# Tuning a minibinder against a PGAP1-like domain

The target is the GPI inositol-deacylase PGAP1-like alpha/beta domain-containing protein from Solirubrobacterales.

Target sequence: MPVDSETAALATLAGRGLAGAARRVEEVHQAIADRSFRSPGARPARAIHDAVAGAVYSGVRGGAHLAGRAVAATAADRRVSGTPRGALAQSVLNGFLGDQLEEECSPLAVPMAIRHDGEDVELTPAGLGAAFPDATGRIVVFVHGLCEDENAWKLRAARRGGTYATRLHDDLGVTPVSVRYNTGLPIAENGRRLARLLERLAAAWPVTVGRVDLVGHSMGGLVGRAACHAGAARPDRWMRALRTTVTLGTPHHGAPLEQAVDVADRLLRLAPESTPFATVLGLRSSGIKDLRAGFDAPLHDGARHYAVAATLTRGDRHALARVLGDTLVLVPSAHGRGRGGRRTGFGDDDVRHLGGADHLALLNHPAVEKLLMAWLAGDEA

Starting minibinder: SIIKESYKAFKKLFFSVLKRSIKNKSVSFEEIELFIYLYEWITELFQYIYIREFETDDDFYDD

Backbone model:
Amino acid sequence: MPVDSETAALATLAGRGLAGAARRVEEVHQAIADRSFRSPGARPARAIHDAVAGAVYSGVRGGAHLAGRAVAATAADRRVSGTPRGALAQSVLNGFLGDQLEEECSPLAVPMAIRHDGEDVELTPAGLGAAFPDATGRIVVFVHGLCEDENAWKLRAARRGGTYATRLHDDLGVTPVSVRYNTGLPIAENGRRLARLLERLAAAWPVTVGRVDLVGHSMGGLVGRAACHAGAARPDRWMRALRTTVTLGTPHHGAPLEQAVDVADRLLRLAPESTPFATVLGLRSSGIKDLRAGFDAPLHDGARHYAVAATLTRGDRHALARVLGDTLVLVPSAHGRGRGGRRTGFGDDDVRHLGGADHLALLNHPAVEKLLMAWLAGDEA
Amino acid sequence: SIIKESYKAFKKLFFSVLKRSIKNKSVSFEEIELFIYLYEWITELFQYIYIREFETDDDFYDD
């Protein structure tokens, strides 16, 4: 019986008192985590550990069936994804373990979908008409990054008075759509899935699709490029309509995250009080590993491609400089270069560097909005 | 908040590990840069979670 038939499964468990047993298993797991992370230095690892260990525990082969039901019972059934905190936890979990979740057919694995008001949109004329009653022939597709979901684009929306989507809709008459997907899967696989999703979207769209543009954040930019690569081999409607892609903070040449985790694993295991952090860092999905290389295929010839790079990391760089000296220069793009020697092929004027902004700021920033308005209007103005 | 306190504890742990590793010569310069890169990545993840959970414009960085 699939886990999505949860009413029948939960009624069986409740009728036999198994819900109590599943809750007791989770209580033991939490007590073990509490004892393992007692030191003040271990508290942040504990928060990450609790979110991830539940899925890892449920995914361990010897106990996957029972642990999966224990996780579902303690997470209040399927309603985890129906709350803001649960949806956030699910998106982070998929970033770290999404490939394992999907391999095990976990209900916590995020299916790729178009999202509207927190729900998957049925890709039929009726479903799309209901979700997008003012649909136009211009679609702008938003693809989120690692550990994110479609709500990442709404970051700081109240202070900003809106989002890129609302401004593009209001000023350019486009129909913005947002994708949610499992960021723990390989980037090439998500690219193939996105290409198929976009063709289904274009085929069922309420009006003729005249133009499609892609906007990706971080990993989402690589997934969008992979979709273009996969779609180029097919006579798809969305590919014929594709005009512009924009990538925001995307590591086109790779990022050293896997190498950084390897270093941290070694250093953390040198002391007993930091070893639990190393265990959590060892939980790396295929999506995280693929960030090492970026995406090596050339940019699709049939579209214009733009990139925004954030040149400021906002962490505690001043504190780090005091420890390591004032001459330490951290250049994120320099750490992300692979030795492939290949270039992505952006034109010199098509890459913009945004000072005074960090990686997350690119999700909703006035300077980026201005660039999007110019680039998606179809001229360089 | 629990997320801010967790971040402060992570920060203390990170600096403790880094300082000890440098003092004991257990880490090269390239490895220091990679360790700092991971620190910044984790910091951004904490900030993302904090902003999303509390729907706030505030940053961790102002303490």
């Amino acid at each position: 019986m699939p886990v999505d038939s949860e009413t029948a499964a939960l009624a069986t468990l409740a009728g036999r008192g198994l819900a109590g047993a599943a809750r007791r298993v989770e209580e033991v797991h939490q007590a073990i985590a509490d004892r393992s992370f007692r030191s003040p230095g271990a508290r942040p690892a504990r928060a990450i550990h609790d979110a991830v260990a539940g899925a890892v525990y449920s995914g361990v082969r010897g106990g996957a069936h029972l642990a999966g039901r224990a996780v579902a019972a303690t997470a209040a059934d399927r309603r985890v994804s129906g709350t803001p905190r649960g949806a956030l936890a699910q998106s982070v979990l998929n970033g770290f373990l999404g490939d394992q979740l999907e391999e095990e057919c976990s209900p916590l694995a995020v299916p790729m979908a178009i999202r509207h008001d927190g729900e998957d949109v049925e890709l039929t004329p009726a479903g799309l008409g209901a979700a997008f009653p003012d649909a136009t022939g211009r679609i702008v597709v938003f693809v989120h990054g690692l550990c994110e979901d479609e709500n990442a684009w709404k970051l700081r929306a109240a202070r900003r008075g809106g989002t890129y989507a609302t401004r593009l809709h209001d000023d350019l008459g486009v129909t913005p759509v947002s994708v949610r997907y499992n960021t723990g899967l390989p980037i090439a696989e998500n690219g193939r899935r996105l290409a198929r999703l976009l063709e289904r979207l274009a085929a069922a769209w309420p009006v003729t699709v005249g133009r499609v543009d892609l906007v990706g954040h971080s990993m989402g930019g690589l997934v969008g490029r992979a979709a273009c690569h996969a779609g180029a081999a097919r006579p798809d409607r969305w590919m014929r309509a594709l005009r512009t892609t924009v990538t925001l903070g995307t590591p086109h040449h790779g990022a050293p995250l896997e190498q950084a985790v390897d270093v941290a694993d070694r250093l953390l295991r040198l002391a007993p009080e930091s070893t639990p952090f190393a265990t959590v860092l060892g939980l790396r999905s295929s999506g995280i590993k693929d960030l090492r290389a970026g995406f090596d295929a050339p940019l699709h010839d049939g579209a214009r491609h733009y990139a925004v790079a954030a040149t400021l990391t906002r962490g505690d760089r001043h504190a780090l400089a005091r420890v390591l000296g004032d001459t330490l220069v951290l250049v994120p793009s320099a750490h992300g270069r692979g030795r492939g020697g290949r270039r992505t092929g952006f034109g010199d004027d098509d890459v913009r560097h945004l000072g005074g902004a960090d990686h997350l700021a690119l999700l909703n920033h006035p300077a980026v909005e201005k660039l999007l308005m110019a680039w998606l209007a179809g001229d360089e103005a | 908040s629990i997320i801010k306190e967790s971040y402060k504890a992570f920060k203390k742990l990170f600096f403790s590990v880094l300082k000890r590793s440098i003092k004991n010569k257990s880490v090269s310069f390239e490895e220091i840069e990679l360790f700092i890169y991971l620190y910044e990545w984790i910091t951004e993840l904490f900030q993302y979670i904090y902003i999303r959970e509390f729907e706030t414009d505030d940053d961790f960085y102002d303490d």

All structures and binding outcomes here are predictions, with no laboratory measurements behind them.

## The second helix and its flanking loops

Trial 1 applies p.Phe14His/p.Leu34Phe/p.Asp59Leu to the starting design, our initial reference. Binder Phe14 has no steady partner, Leu34 nestles among target Pro256, Gln259, Ala260 and Val263, and Asp59 forms salt bridges with target Arg156 and Arg314.

Predicted affinity decreases sharply, and the substitutions are dropped. The variant cannot be placed reliably on the target. Crowding by the larger ring at position 34 and loss of the acid at 59 are both plausible causes.

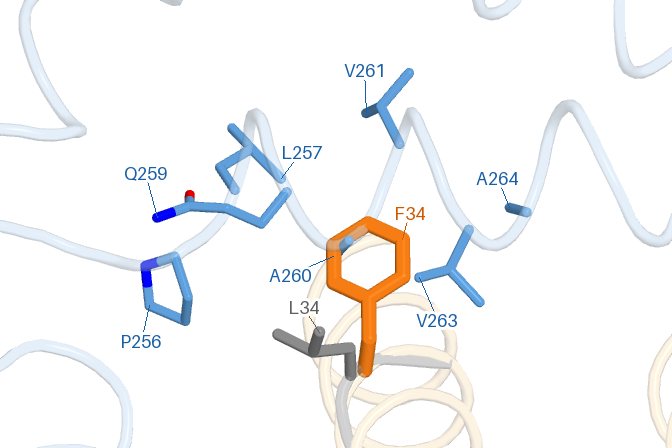
The p.Leu34Phe substitution, overlaid on the earlier pose near target Pro256, Ala260 and Val263, with the old side chain gray, the new one orange and target residues blue. These views use one predicted model apiece and draw its polar contacts as dashes; a bond that most other predictions lack is treated as absent in the text.

Trial 2 is p.Ser26Trp/p.Ile32Leu/p.Tyr39Arg. Binder Ser26 makes a backbone hydrogen bond to target Arg266, Ile32 touches target Leu324, and Tyr39 hydrogen-bonds to target Asp316.

The modelled interaction is about as strong as before, so the reference stays. Trp26 keeps the backbone bond and reaches target Leu270, but the pose shifts, Leu32 and Arg39 lack steady partners, and binder Lys11 loses its salt bridge. Gains and losses may cancel.

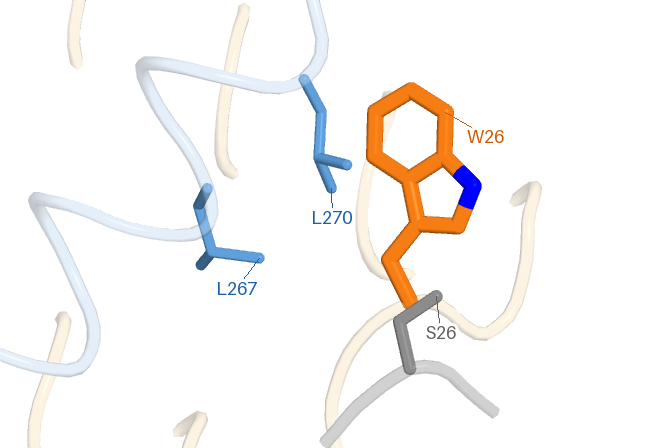
The p.Ser26Trp substitution beside target Leu267 and Leu270.

Trial 3 brings p.Ser26Gln/p.Gln47Arg. Binder Ser26 has its backbone bond to target Arg266, while Gln47 lies against target Leu360.

This design is predicted to bind better and becomes the reference. Both positions keep those contacts. Gln26 adds target Leu270, and Arg47 forms a salt bridge with target Asp358, despite the like charge of target Arg156 nearby. Binder Asp57 and Asp58 also pair with target Arg156 and Arg159, respectively. Better charge pairing is a likely reason, though neither substitution is tested alone.

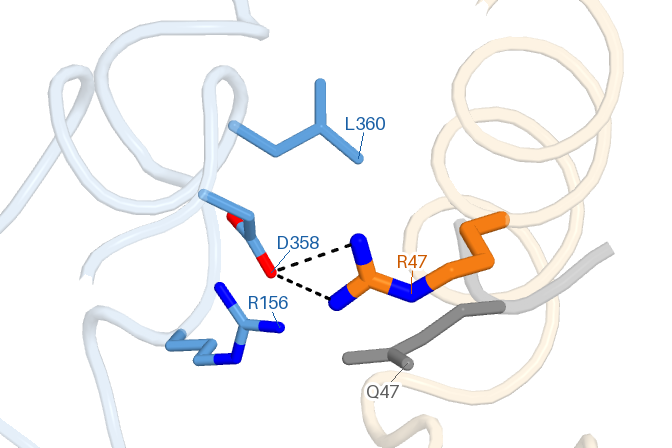
The p.Gln47Arg substitution among target Arg156, Asp358 and Leu360.

Trial 4 alters the end of the second helix with p.Ile51His/p.Arg52Val/p.Glu53Gln. Binder Ile51 touches target Leu155 and Arg156. Arg52 lies along target Leu88 and Leu155 and pairs with Asp149, while binder Glu53 pairs with target Arg85.

The combination is expected to hurt and is discarded. His51 adds a hydrogen bond to the backbone of target Arg156, but Val52 retains only target Leu88, and Gln53 merely grazes target Arg85. The lost salt bridges probably outweigh the new bond.

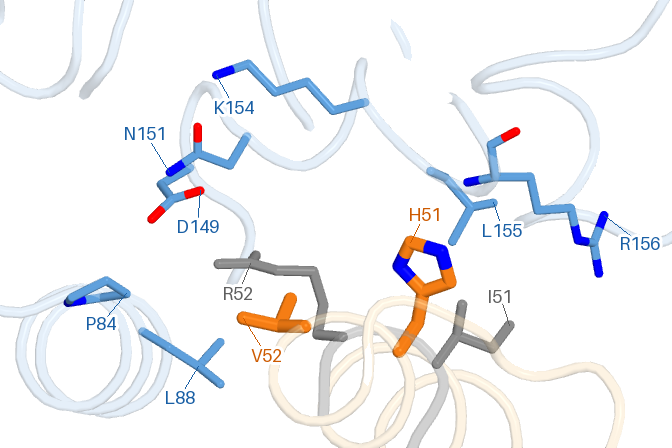
The p.Ile51His/p.Arg52Val substitutions near target Leu88, Asp149, Leu155 and Arg156.

## Both helices around target Leu267 and Leu320

Trial 5 introduces p.Lys11Met/p.Val17Tyr in the first helix. Binder Lys11 forms a salt bridge with target Asp316, and Val17 rests against target Leu267.

The modelled interaction gets weaker, and the reference stands. Met11 finds no steady partner. Tyr17 still touches target Leu267, but binder Arg20 loses its salt bridge to target Glu273 and its nearby hydrogen bonds. The bulky ring may displace Arg20, which could matter more than the Lys11 bridge, lost without net cost in trial 2.

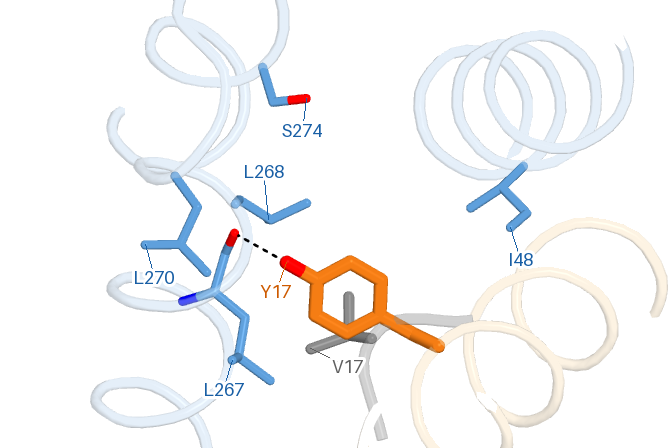
The p.Val17Tyr substitution beside target Leu267, Leu268, Leu270 and Ser274.

Trial 6 tests p.Val17Asp/p.Phe35Ile. Both original binder residues touch target Leu267, and Phe35 also meets target Ala264.

Predicted affinity holds roughly steady, and neither substitution is kept. Asp17 hydrogen-bonds to target Ser274, while Ile35 contacts target Val263 and Leu267. A small polar residue at 17 may be tolerated because it finds a polar partner.

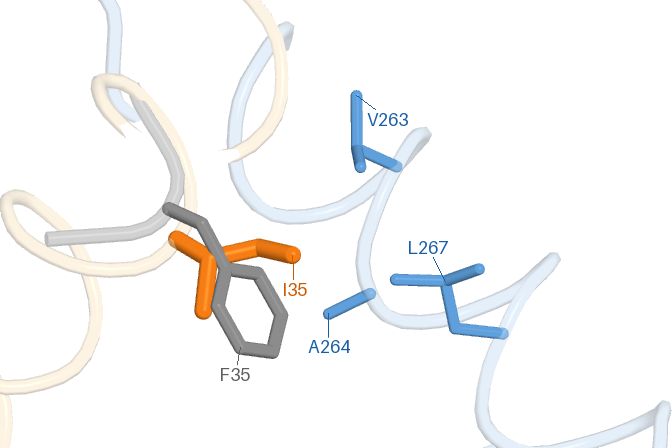
The p.Phe35Ile substitution with target Val263, Ala264 and Leu267.

Trial 7 pairs p.Leu13Met/p.Glu33Ile. In the reference, binder Leu13 has no consistent contact, and Glu33 leans on target Val331.

Binding is predicted to be much the same, so the reference is retained. In a shifted pose, Met13 reaches target Leu268, Ser274 and Phe277, while Ile33 only skims the surface. Binder Phe15 loses target Leu320 and Val323, so the shift may simply trade one patch for another.

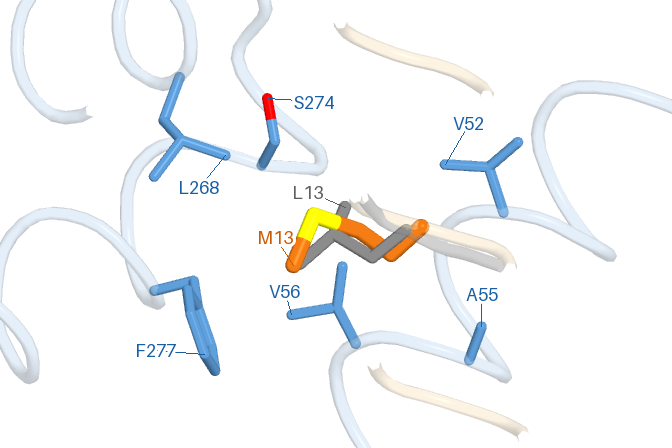
The p.Leu13Met substitution near target Leu268, Ser274 and Phe277, with the old binder overlaid on the new pose.

Trial 8 makes p.Glu33Asn/p.Phe35Ser. Binder Glu33 touches target Val331, and Phe35 covers target Ala264 and Leu267.

The pair is expected neither to help nor to hurt, and is set aside. Both new residues make only faint contact, while binder Ile36 gains target Leu324. The ring at 35 appears dispensable here, perhaps because neighboring packing compensates.

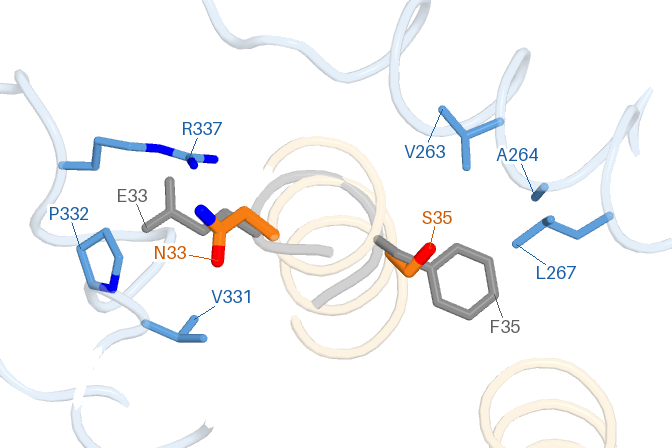
The p.Glu33Asn/p.Phe35Ser substitutions near target Val263, Ala264, Leu267 and Val331.

Trial 9 combines p.Ala9Leu/p.Phe15Leu/p.Tyr39Gln. Binder Ala9 has no regular partner, Phe15 sits among target Ala319, Leu320, Val323 and Leu324, and Tyr39 touches target Asp316.

Little changes in predicted affinity, and the reference remains. None of the new residues holds a steady contact, suggesting that the rings at 15 and 39 contribute less than their packing implies.

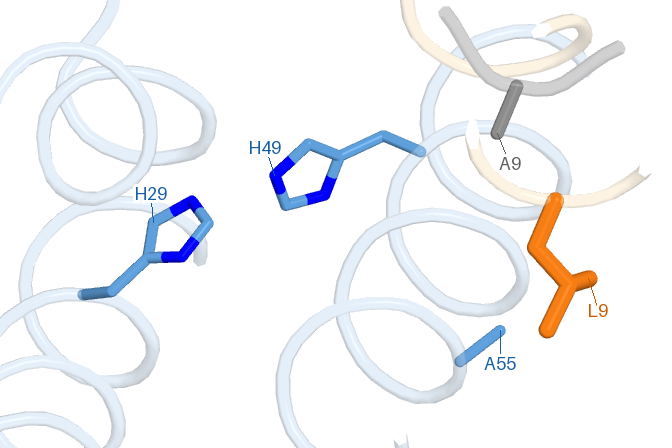
The p.Ala9Leu substitution with target His29, His49 and Ala55.

## From target Arg266 to Leu257

Trial 10 is p.Glu31Phe/p.Thr56Ser. Binder Glu31 touches target Val263 and pairs with Arg266, while binder Thr56 hydrogen-bonds to target Arg159.

The modelled interaction stays about level, and the pair is not adopted. Phe31 lies against target Val263 and Arg266, Ser56 scarcely reaches target Arg159, and binder Gln26 loses its contacts. Aromatic packing may offset the missing polar bonds.

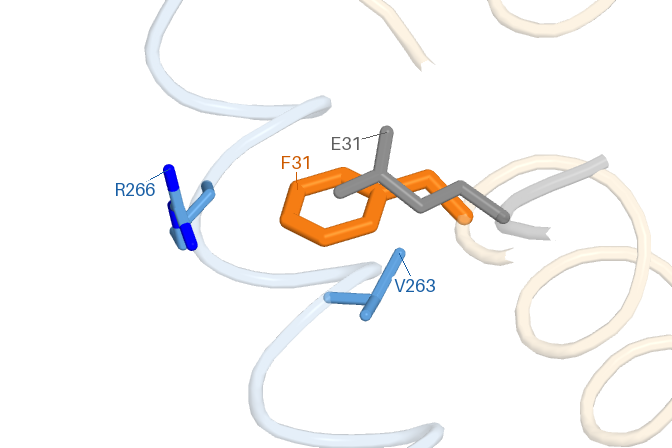
The p.Glu31Phe substitution beside target Val263 and Arg266.

Trial 11 tries p.Gln26Asn/p.Phe29Leu/p.Trp41Tyr. Binder Gln26 engages target Arg266 and Leu270, Phe29 meets target Val331, and Trp41 touches target Leu146 and Leu257.

This variant is predicted to bind about equally well, leaving the reference in place. Asn26 keeps only the backbone bond, Leu29 makes glancing contacts, and Tyr41 preserves the tryptophan's partners. A smaller aromatic seems sufficient at 41, and reaching target Leu270 looks optional.

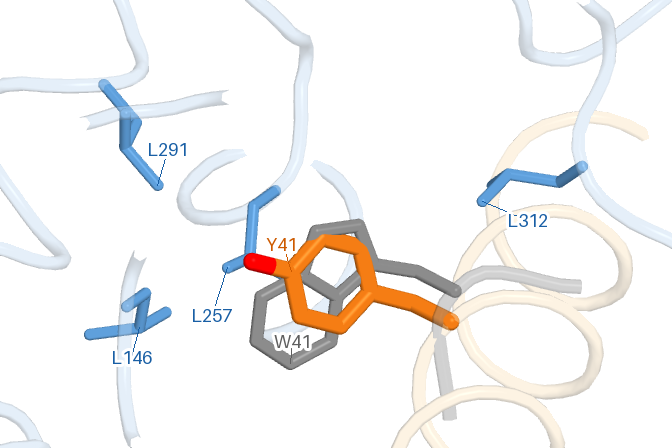
The p.Trp41Tyr substitution among target Leu146, Leu257, Leu291 and Leu312.

## The patch around target Ala319

Trial 12 introduces p.Leu13Gly/p.Phe15Met. Binder Leu13 lacks a steady partner, while Phe15 covers target Ala319, Leu320, Val323 and Leu324.

Predicted binding is essentially unchanged, and neither substitution carries forward. Gly13 only brushes target Ala51, and Met15 retains just target Leu320. Again, full coverage of this patch appears unnecessary.

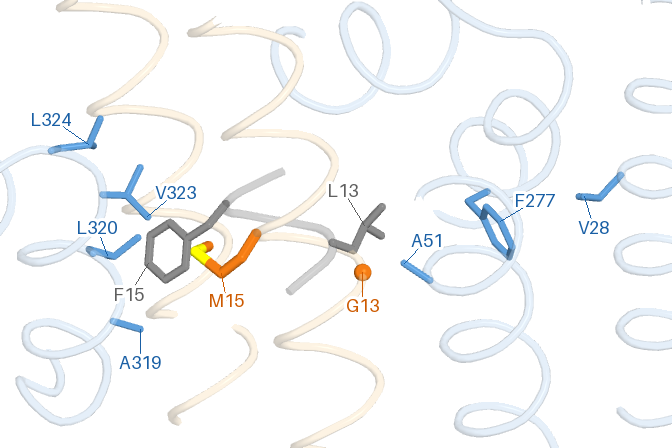
The p.Leu13Gly/p.Phe15Met substitutions with target Ala51, Phe277, Ala319 and Leu320.

Trial 13 applies p.Phe15Leu/p.Phe35Tyr/p.Glu55Gly. Binder Phe15 occupies that same patch, Phe35 touches target Ala264 and Leu267, and Glu55 has no lasting contact.

Together they are predicted to boost binding, and the variant becomes the reference. Leu15 keeps only target Ala319, binder Tyr39 gains target Leu320, and Tyr35 adds target Val263 to the old ring's partners. Gly55 hardly meets the target but may let the acidic tail settle more easily. The contacts do not clearly explain the gain, since Ile35 also reaches target Val263 in trial 6, and no substitution can be credited alone.

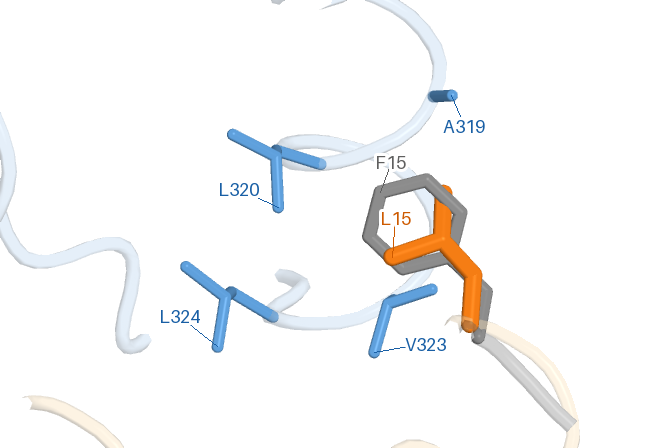
The p.Phe15Leu substitution beside target Ala319, Leu320, Val323 and Leu324.

## The interface as a whole

The best design overall comes from trial 13. It carries p.Phe15Leu/p.Ser26Gln/p.Phe35Tyr/p.Gln47Arg/p.Glu55Gly, has a confidently modelled interface and is predicted to bind better than the start.

Final sequence: SIIKESYKAFKKLFLSVLKRSIKNKQVSFEEIELYIYLYEWITELFRYIYIREFGTDDDFYDD

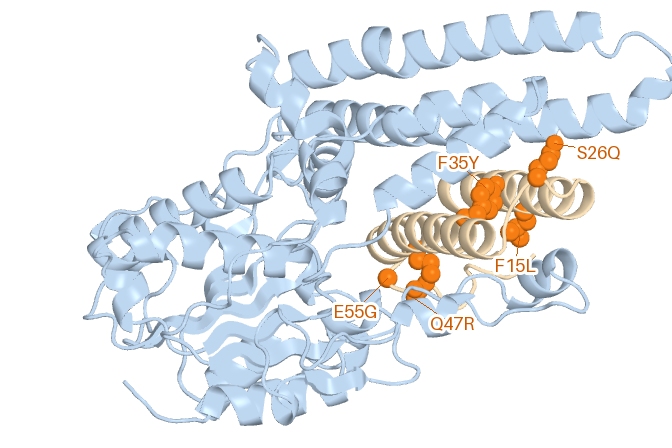
The final complex, with the target pale blue, the binder pale orange and side chains that differ from the start as orange spheres.

The predictions favor a second helix with a hydrophobic face. Binder Leu34, Tyr35, Tyr37, Leu38 and an aromatic at 41 cover the target surface from Pro256 to Leu267. Binder Leu45, Tyr48 and Ile49 extend that face, although no trial varies them.

Around this core, the models favor complementary charges: positive binder residues at 20, 47 and 52 for target Glu273, Asp358 and Asp149, and acids at 53, 57 and 58 for target Arg85, Arg156 and Arg159. Binder positions 13, 15, 26, 33 and 35 accept varied side chains, and new contacts there do not reliably raise predicted affinity.

The predictions disfavor combinations that put bulky rings at binder positions 17 or 34, or remove the charges at 52, 53 or 59. Each of those warnings rests on substitutions made together, so their individual costs remain uncertain.